# Reshaping an antibody against an SRPBCC family protein

An arginine projects from a strand of the target, an SRPBCC family protein from Pseudomonadota, offering both a positive charge and a long side chain to pack against. An antibody Fv covers this residue and its neighbors. Every structure and binding outcome here is a prediction, with no measurement behind it.

Target: MNKSAYACLSLLCLPLLSFAHGPTPQKAKESITINAPVAKVWDTVKQFSDIAHWHPDVKQSTGDGKHESGGTRTLTLQNGGQLVEELDFYSDKDHEYSYRLKTENAQAFPVSSYSITVQVLAGDTANNSTVLMKSRFYRGDTSNTPPANLTDEAAVNAMVSFFKNGLTGLKGTVEK

Starting antibody: VH: QITLKESGPTLVKPTQTLTLTCTVSGFDLSSFLLHWIRQPPGKALEWLGVILDSGIKVYNAAFMSRLTITKDNSKNQVVLTMNNMDPVDTATYYCARSRALFTAFRYWGQGTLVTVSS VL: DIQMTQSPSSLSASVGDRVTITCKASQDVDDELAWYQQKPGKAPKLLIYDSNKRHTGVPDRFSGSGYGTDFTFTISSLQPEDIATYFCQQYDDDPFTFGQGTKLEIK

A model of the two together, with the target as the first chain:
Amino acid sequence: MNKSAYACLSLLCLPLLSFAHGPTPQKAKESITINAPVAKVWDTVKQFSDIAHWHPDVKQSTGDGKHESGGTRTLTLQNGGQLVEELDFYSDKDHEYSYRLKTENAQAFPVSSYSITVQVLAGDTANNSTVLMKSRFYRGDTSNTPPANLTDEAAVNAMVSFFKNGLTGLKGTVEK
Amino acid sequence: QITLKESGPTLVKPTQTLTLTCTVSGFDLSSFLLHWIRQPPGKALEWLGVILDSGIKVYNAAFMSRLTITKDNSKNQVVLTMNNMDPVDTATYYCARSRALFTAFRYWGQGTLVTVSS
Amino acid sequence: DIQMTQSPSSLSASVGDRVTITCKASQDVDDELAWYQQKPGKAPKLLIYDSNKRHTGVPDRFSGSGYGTDFTFTISSLQPEDIATYFCQQYDDDPFTFGQGTKLEIK
């Protein structure tokens, strides 16, 4: 019969931890099956600076042509905004690379400090492949009270849409 | 040749502020992340935090009230400041490099033992 | 915080033996798990990343497997130089957390 006193103390002990640590990291992961062998899919994806050839949200892409850690590209998105990205890891052998956002532009893309990994994996047969894109990131405004266009939800929606549109475009390009 | 080296005091009194410097060479500091990680004697490693080039500070909540990490790319240095040291903070302190925030720690400094006692 | 639980806490084996160490995460970490080797007085050394990928220069006798919450690290044929503490680490979410380690000794 001692539970009523603990109930009152429980309400007083609920913490307001809005500043316990920095912004919460978000993640996104999307994949698609492409009806082509890994080598054919990788021949398209491996060209880091050539993403505008297959990704419909990218109007233009330029880069230094380096397929190694430190290689860079600049994306011009269909909205005209620019993002600068830098390779962290590139493996022609494993059909995989990872890169990060180097210069933030929340007005162009409402995501900050993102990293992205792209993998081309064997499918169920020698004639199909799975392409995987995954990311970790933060919302575009990392304050405790972000505006509606720079929230966690806005960042997740933007990254997921970017992945889905890109993977669909890649499938269409490679399967031609 | 990639190197990371921790430097600073090895003995600190309770309540004092610890400042450790990680000095790097063999790579462009602006292109990688340097994390601070510690290992109390006989215990598991504890990740302390990192600062991103954007200025975003990613700190372990258990330490964030006492912790500051700063980065000076022109000096190839990352500095850990930890206030109000206590004997339980006795540990070997490491800096470690990752390619990105959510990747493994591929390169580590040799570590520096910091003892907190009267 | 994601808690990493290793088993066993210590292990004694003979040269040539197959050694298996497990790591369990309190939440799904996909494949974002690494295995490290730490010799006394030395910094950790990365062996396995992304659950099953060997880091550059790591001998083939070291391997990893698993996805989600349950992970396994294996040394296929134990060598005398493999005396060390081995531990896992997740990097799916901050704070990045480490297992308490498995101390490996040779009989």
């Amino acid at each position: 019969m001692n539970k009523s006193a603990y109930a009152c103390l429980s309400l007083l002990c609920l913490p307001l931890l809005s500043f316990a640590h920095g912004p919460t990291p978000q993640k996104a992961k999307e994949s698609i099956t492409i009806n082509a062998p890994v080598a054919k899919v990788w021949d398209t994806v491996k060209q880091f600076s050539d993403i505008a050839h297959w990704h419909p949200d990218v109007k233009q892409s330029t880069g230094d042509g380096k397929h190694e850690s430190g290689g860079t590209r600049t994306l011009t998105l269909q909205n005209g905004g620019q993002l600068v990205e830098e390779l962290d890891f590139y493996s022609d052998k494993d059909h995989e690379y990872s890169y990060r956002l180097k210069t933030e532009n929340a007005q162009a893309f409402p995501v900050s400090s993102y990293s992205i990994t792209v993998q081309v994996l064997a499918g169920d047969t020698a004639n199909n492949s799975t392409v995987l894109m995954k990311s970790r990131f933060y919302r575009g405004d990392t304050s405790n009270t972000p505006p509606a266009n720079l929230t966690d939800e806005a960042a997740v929606n933007a990254m997921v849409s970017f992945f889905k549109n890109g993977l669909t475009g890649l499938k269409g390009t490679v399967e031609k | 040749q990639i190197t990371l080296k921790e430097s600073g005091p090895t003995l600190v009194k309770p309540t004092q502020t610890l400042t450790l410097t990680c000095t790097v060479s063999g790579f462009d500091l602006s292109s990688f992340l340097l994390h601070w990680i510690r290992q109390p004697p006989g215990k598991a490693l504890e990740w302390l935090g990192v600062i991103l080039d954007s200025g975003i500070k990613v700190y372990n909540a258990a330490f964030m009230s006492r912790l500051t990490i700063t980065k000076d790319n022109s000096k190839n240095q990352v500095v850990l400041t930890m206030n109000n040291m206590d004997p339980v903070d006795t540990a070997t302190y490491y800096c470690a490099r990752s390619r990105a925030l959510f990747t493994a720690f591929r390169y580590w400094g040799q570590g520096t033992l910091v003892t907190v006692s009267s | 915080d994601i808690q990493m639980t290793q088993s066993p806490s210590s292990l004694s084996a003979s040269v040539g033996d197959r050694v298996t160490i497990t790591c369990k995460a309190s939440q799904d970490v996909d494949d974002e798990l690494a295995w490290y080797q730490q010799k006394p007085g030395k910094a950790p050394k990365l062996l396995i990343y992304d659950s099953n990928k060997r880091h550059t220069g790591v001998p083939d006798r070291f391997s990893g497997s698993g996805y989600g919450t349950d992970f396994t690290f294996t040394i296929s044929s134990l060598q005398p130089e493999d005396i060390a503490t081995y531990f896992c680490q997740q990097y799916d979410d901050d704070p990045f957390t480490f297992g308490q380690g498995t101390k490996l000794e040779i009989k």

Numbering is sequential along each chain, rather than by an antibody scheme. The arginine is target Arg100, initially salt-bridged to heavy-chain Asp53. Each candidate is built on and compared with the best design so far, called the template.

## Candidate 1: heavy-chain Ile56Asp

Q: What happens when an acid replaces this CDR-H2 isoleucine?

A: Predicted binding is weaker. Ile56 rests against target Thr142, in a loop. Losing that packing may matter, but the candidate cannot be placed reliably on the target, so its contacts are unknown. The template stays.

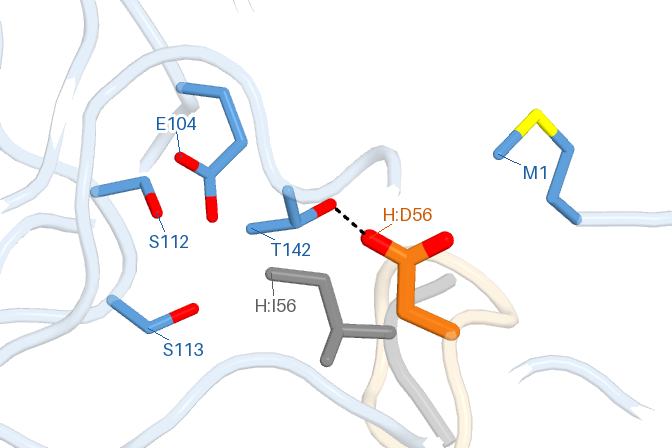
Heavy-chain Ile56Asp, with the old side chain gray, the new one orange, and target residues, including Ser113 and Thr142, blue. The close-ups each come from a single predicted structure, whose polar contacts are dashed; a bond that most other predictions lack is treated as absent in the text.

## Candidate 2: heavy-chain Ser31Tyr

Q: How does a large aromatic side chain fare here in CDR-H1?

A: It is expected to hurt. Ser31 hydrogen-bonds to target Glu86 and, through its backbone, to target Arg100. Tyrosine may be too bulky for that arrangement, although no dependable pose is available to check this.

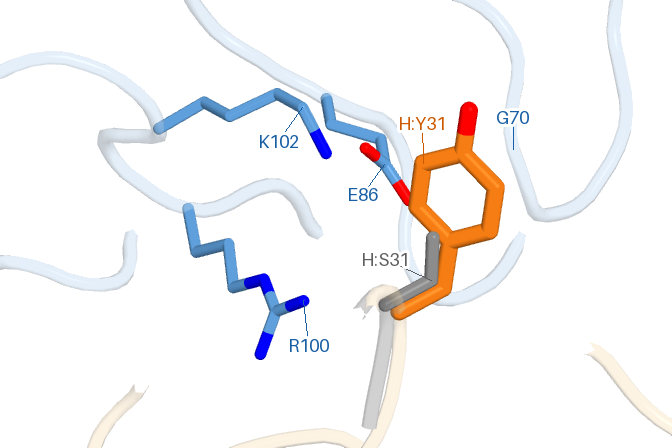
Heavy-chain Ser31Tyr laid onto the template's pose, near target Glu86, Arg100 and Lys102.

## Candidate 3: heavy-chain Ile56Ser

Q: What does a small, neutral, polar residue do at position 56?

A: It weakens predicted binding. Serine offers less surface than isoleucine to target Thr142, but the candidate's placement is uncertain and the cause remains open. The starting antibody is still the template.

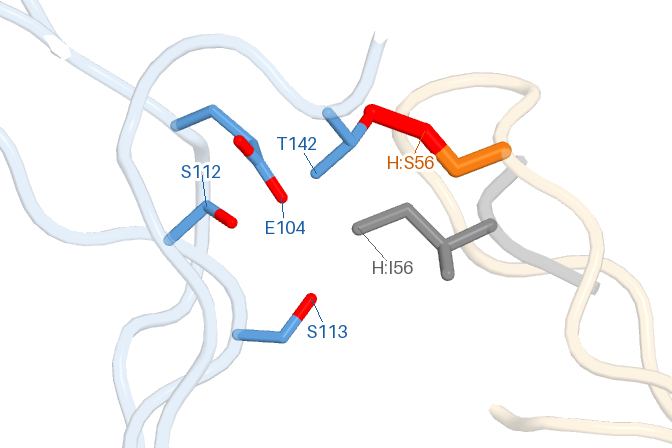
Heavy-chain Ile56Ser near target Ser112, Ser113 and Thr142.

## Candidate 4: heavy-chain Leu33Glu

Q: What follows from exchanging this CDR-H1 leucine for glutamate?

A: Predicted binding is much stronger. Leucine only grazes target Arg100, whereas glutamate forms a salt bridge with it. Pairing the charge from this position plausibly lets the antibody settle more favorably.

The surroundings adjust too. Heavy-chain Phe32 now packs against target Arg100, while heavy-chain Asp53 gives up its bridge to that arginine and heavy-chain Ser31 loses its bond to target Glu86. This candidate becomes the template.

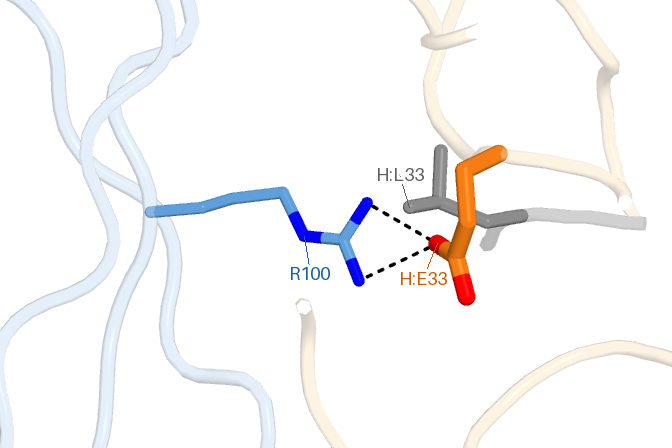
Heavy-chain Leu33Glu beside target Arg100.

## Candidate 5: heavy-chain Tyr59Pro

Q: How does proline compare with tyrosine here in CDR-H2?

A: Predicted binding is about the same. Neither residue keeps a lasting contact with the target, which probably explains the indifference. The template retains tyrosine.

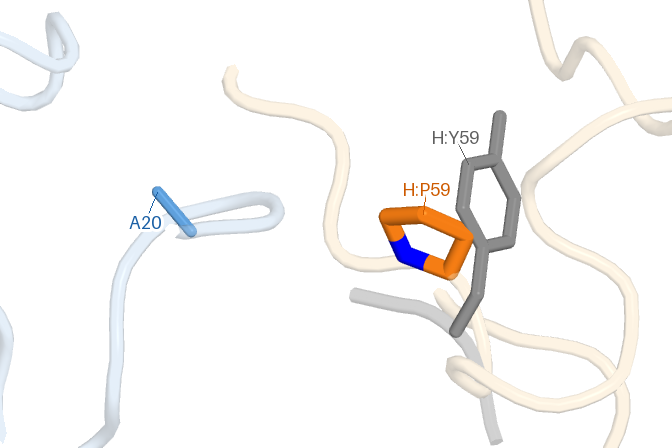
Heavy-chain Tyr59Pro near target Ala20.

## Candidate 6: heavy-chain Leu101His

Q: What is the effect of histidine in place of this CDR-H3 leucine?

A: The replacement is expected to hurt and is dropped. Leucine lies against target Arg100 and Ser115, its backbone bonding to target Asp88 and Ser115. Histidine keeps the packing and adds a hydrogen bond to Arg100, but the Asp88 bond goes, as does the contact of heavy-chain Phe102 with target Ser115. A polar ring seems to fit these strands less well than leucine.

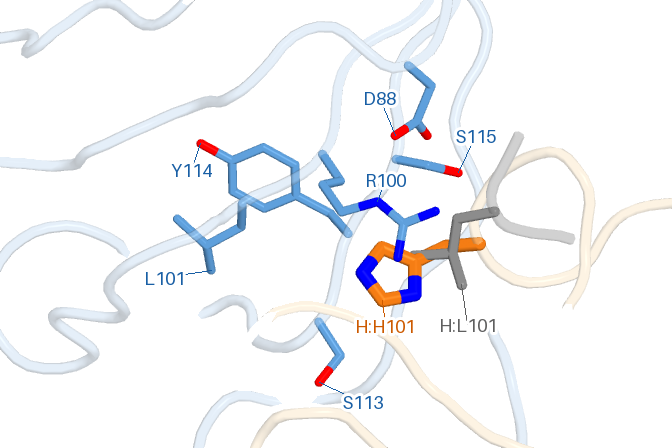
Heavy-chain Leu101His among target Asp88, Arg100 and Ser115.

## Candidate 7: heavy-chain Ser31Tyr/Leu101Ile

Q: How do tyrosine in CDR-H1 and isoleucine in CDR-H3 fare together?

A: Predicted binding is weaker, and neither is kept. Tyr31 leans on target Lys102 but lacks serine's backbone bonds to target Arg100 and Lys102. Ile101 packs against target Ser113 and Ser115, giving up leucine's contacts with target Asp88 and Arg100. Either replacement could be responsible.

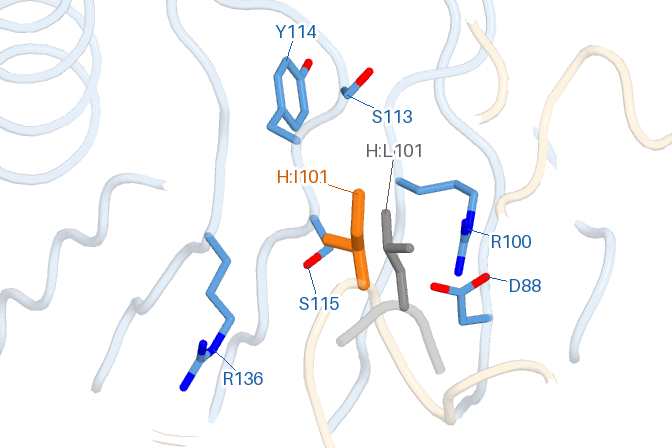
Heavy-chain Leu101Ile near target Arg100, Ser113 and Ser115.

## Candidate 8: heavy-chain Ile56Asp/Arg106His

Q: What does aspartate in CDR-H2 do when paired with histidine in CDR-H3?

A: The pair is expected to help, and both enter the template. Where Ile56 packs against target Pro23 and Thr142, Asp56 hydrogen-bonds to Thr142, a suitably polar partner. Position 106 has no persistent target contact with either side chain. Elsewhere, heavy-chain Leu101 gains packing against target Ser113 and Tyr114.

Ile56Asp alone weakens predicted binding in candidate 1, but heavy-chain Glu33 and His106 are both present now. Context appears to matter, and neither new replacement can take sole credit.

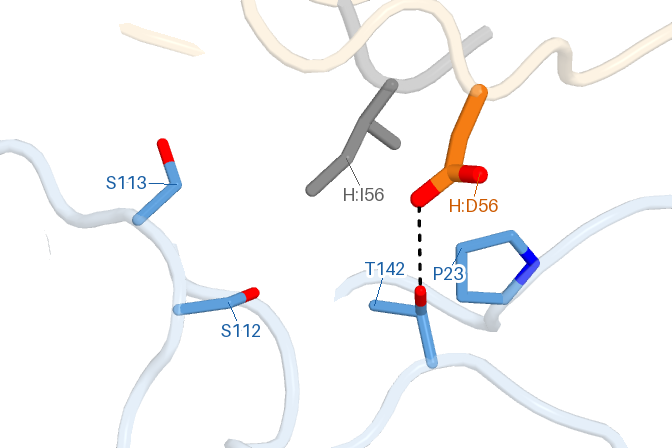
Heavy-chain Ile56Asp near target Pro23 and Thr142.

## Candidate 9: heavy-chain Leu101Ala

Q: What happens when this CDR-H3 side chain becomes a methyl group?

A: Predicted binding is far weaker. Leucine spans target Ser113, Tyr114, Ser115 and Arg136, while alanine hardly reaches the surface and loses the backbone bond to Ser115. Neighboring heavy-chain Phe102 also loses contacts with target Pro25 and Arg136. Leucine's bulk probably helps seat the loop, and the template keeps it.

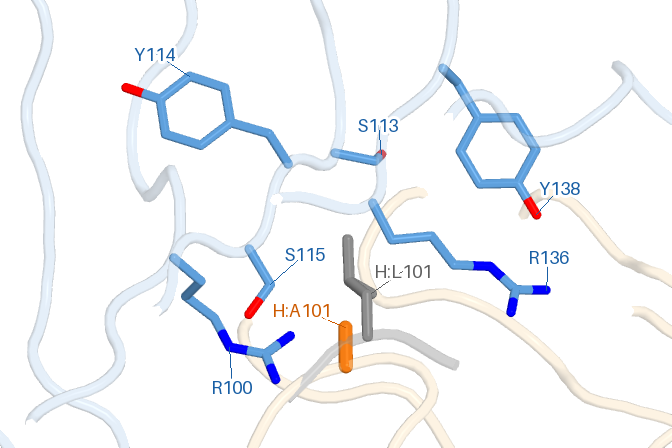
Heavy-chain Leu101Ala facing target Ser113, Tyr114, Ser115 and Arg136.

## Candidate 10: heavy-chain Phe32Asn

Q: How does an amide compare with this aromatic ring in CDR-H1?

A: It is expected to hurt, so phenylalanine stays. Both residues pack against target Arg100, and asparagine even adds a hydrogen bond. A broad ring may cover arginine better, and a new hydrogen bond need not repay the cost of shedding water.

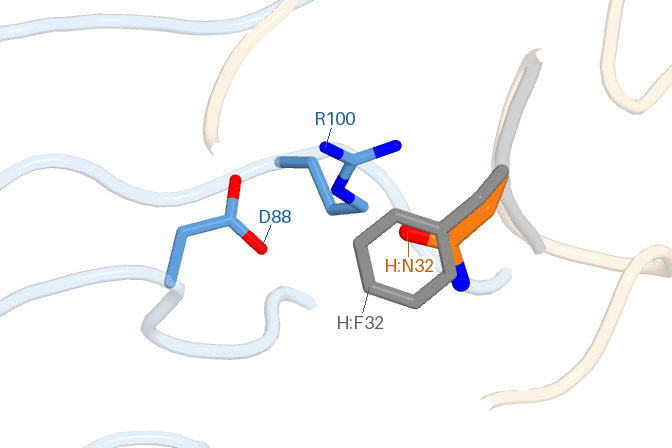
Heavy-chain Phe32Asn beside target Asp88 and Arg100.

## Candidate 11: heavy-chain Glu33Asp/light-chain Tyr91Ala

Q: What comes of shortening side chains in both CDR-H1 and CDR-L3?

A: Much weaker binding is predicted, and the template stands. Asp33 loses glutamate's salt bridge to target Arg100, presumably for lack of reach. Ala91 preserves tyrosine's backbone bond to target Arg136, although removing the ring could loosen nearby loops; heavy-chain Phe102 loses contacts with target Pro25 and Arg136. The two effects cannot be separated.

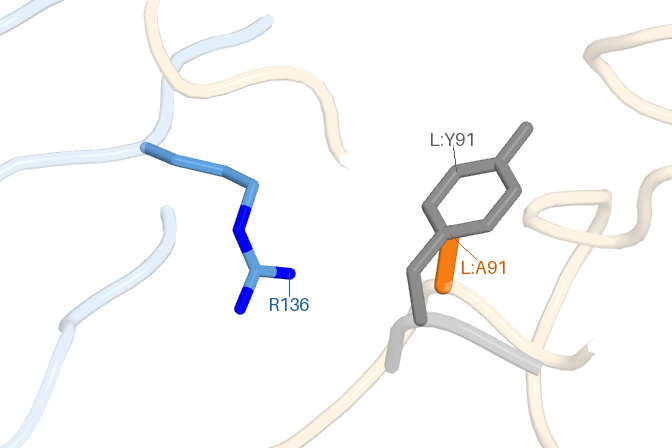
Light-chain Tyr91Ala beside target Arg136.

## Candidate 12: heavy-chain Val58Asn

Q: What does asparagine do in place of this CDR-H2 valine?

A: It strengthens predicted binding and joins the template. Valine merely brushes target Pro23 and Tyr138. Asparagine hydrogen-bonds to target His21 and the backbone of target Gly22 and Pro23. Its amide can both donate and accept hydrogen bonds, which likely suits this loop.

Heavy-chain Lys57 gains a backbone bond to target Gly22, and heavy-chain Leu52 settles against target Pro23. Meanwhile, heavy-chain Glu33 trades its salt bridge with target Arg100 for a hydrogen bond to target Tyr138, so its value seems not to rest on that bridge alone.

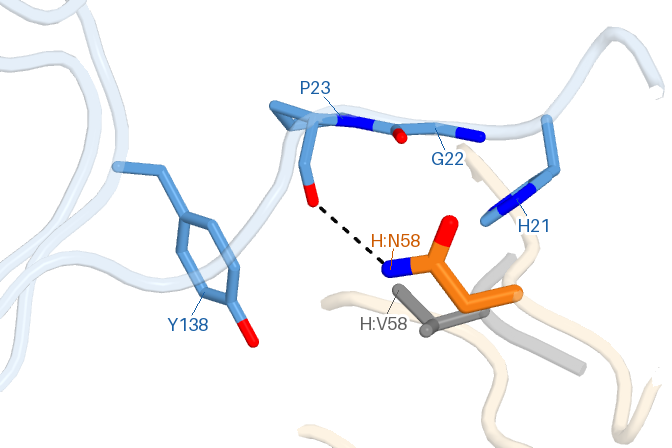
Heavy-chain Val58Asn near target His21, Gly22, Pro23 and Tyr138.

## Candidate 13: heavy-chain Lys57Thr/light-chain Glu32Asp

Q: How do threonine in CDR-H2 and a shorter acid in CDR-L1 fare?

A: Predicted binding is essentially unchanged, and neither is adopted. Thr57 loses the backbone bond to target Gly22, while Asp32 preserves glutamate's salt bridges to target Lys27 and Arg136. Either acid apparently reaches this positive patch.

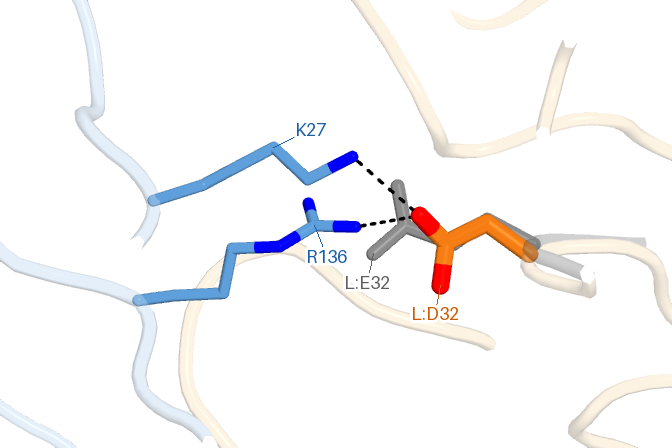
Light-chain Glu32Asp beside target Lys27 and Arg136.

## Candidate 14: heavy-chain Ala104Glu

Q: What is the effect of glutamate at this CDR-H3 position?

A: It is expected to hurt and is set aside. Neither residue steadily touches the target, so direct contacts do not explain the result. The effect may be indirect, since heavy-chain Glu33 loses its bond to target Tyr138 and heavy-chain Asn58 lets go of target Gly22.

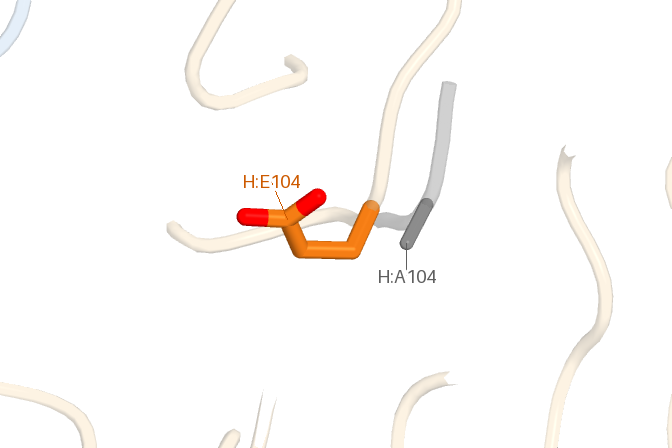
Heavy-chain Ala104Glu, with no target residue close enough to draw.

## Candidate 15: heavy-chain Leu52Lys

Q: What happens when lysine replaces this CDR-H2 leucine?

A: Predicted binding weakens sharply, so leucine remains. Leucine sits against the rings of target Pro23 and Tyr138. Lysine packs against and hydrogen-bonds to Tyr138 but leaves Pro23. The antibody shifts, and heavy-chain Glu33 loses its own bond to target Tyr138. These rings probably favor a nonpolar partner.

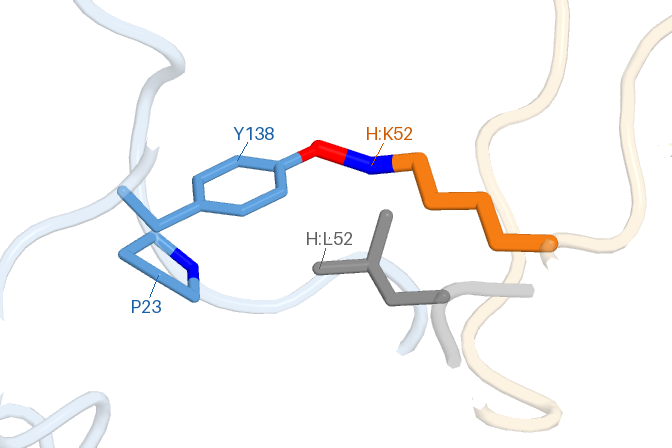
Heavy-chain Leu52Lys beside target Pro23 and Tyr138.

## Candidate 16: heavy-chain Leu101Tyr

Q: How does a larger side chain fare at this CDR-H3 position?

A: Tyrosine is expected to hurt and is not kept. It retains leucine's contacts with target Tyr114 and Ser115 and reaches target Arg100, but gives up target Ser113, Arg136 and Tyr138. Taken with histidine, alanine and, less cleanly, isoleucine, this suggests that leucine's shape matters as well as its size.

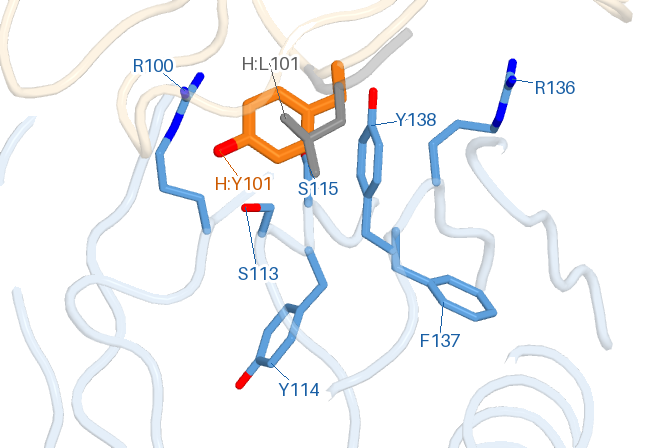
Heavy-chain Leu101Tyr among target Arg100, Tyr114, Ser115, Arg136 and Tyr138.

## Candidate 17: heavy-chain Ser31Asp/light-chain Phe96Tyr

Q: What follows from adding an acid to CDR-H1 and a hydroxyl to CDR-L3?

A: Predicted binding is far weaker, and the template stays. Asp31 keeps the backbone bond to target Arg100 and gains a salt bridge to target Lys102, but approaches negatively charged target Glu86. Tyr96 skims target Arg136, where phenylalanine has no stable contact. Repulsion may contribute, as may the loss of the bond from heavy-chain Asn58 to target Gly22, but neither replacement is tested alone.

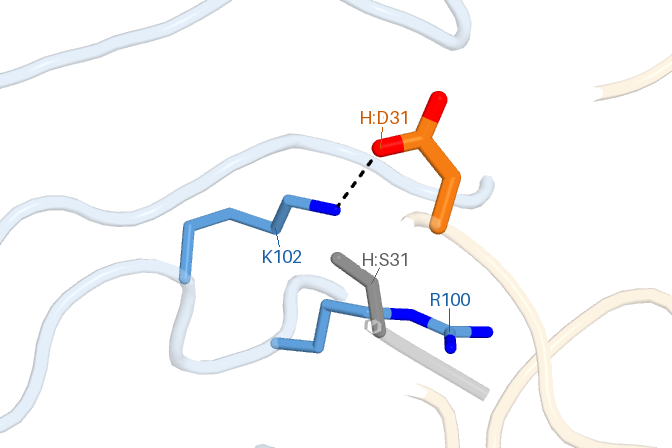
Heavy-chain Ser31Asp near target Arg100 and Lys102.

## Heavy-chain Leu33Glu/Ile56Asp/Val58Asn/Arg106His

Candidate 12 carries these replacements and is the best design overall, with predicted binding much stronger than the starting antibody's.

Final antibody: VH: QITLKESGPTLVKPTQTLTLTCTVSGFDLSSFELHWIRQPPGKALEWLGVILDSGDKNYNAAFMSRLTITKDNSKNQVVLTMNNMDPVDTATYYCARSRALFTAFHYWGQGTLVTVSS VL: DIQMTQSPSSLSASVGDRVTITCKASQDVDDELAWYQQKPGKAPKLLIYDSNKRHTGVPDRFSGSGYGTDFTFTISSLQPEDIATYFCQQYDDDPFTFGQGTKLEIK

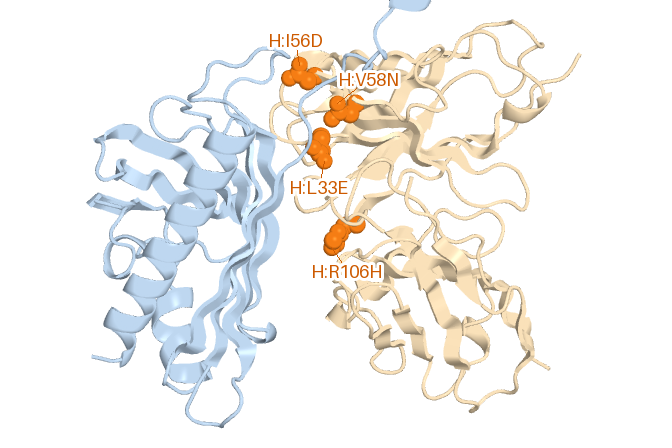
The final complex, with the target pale blue, the antibody pale orange, and side chains that differ from the start as orange spheres.

Across the target's strands, the predictions favor leucine at heavy-chain 101, against target Ser113 through Ser115, and an aromatic ring at heavy-chain 32, against target Arg100. At heavy-chain 33 they favor glutamate, which reaches target Arg100 or Tyr138 depending on its surroundings.

Along the target's loops, they favor nonpolar leucine at heavy-chain 52 beside target Pro23, and an amide at heavy-chain 58 to bond with target His21 through Pro23. Heavy-chain Asp56, beside target Thr142, is supported only in the company of heavy-chain Glu33 and His106. Light-chain acids at 32 and 92 complement the positive patch of target Lys27 and Arg136, though no candidate removes those charges.

On the heavy chain, the predictions argue against shrinking or reshaping Leu101, a positive charge at 52, glutamate at 104, and bulk or possibly an acid at 31. They also caution against giving up well-fitted nonpolar packing merely to gain a hydrogen bond.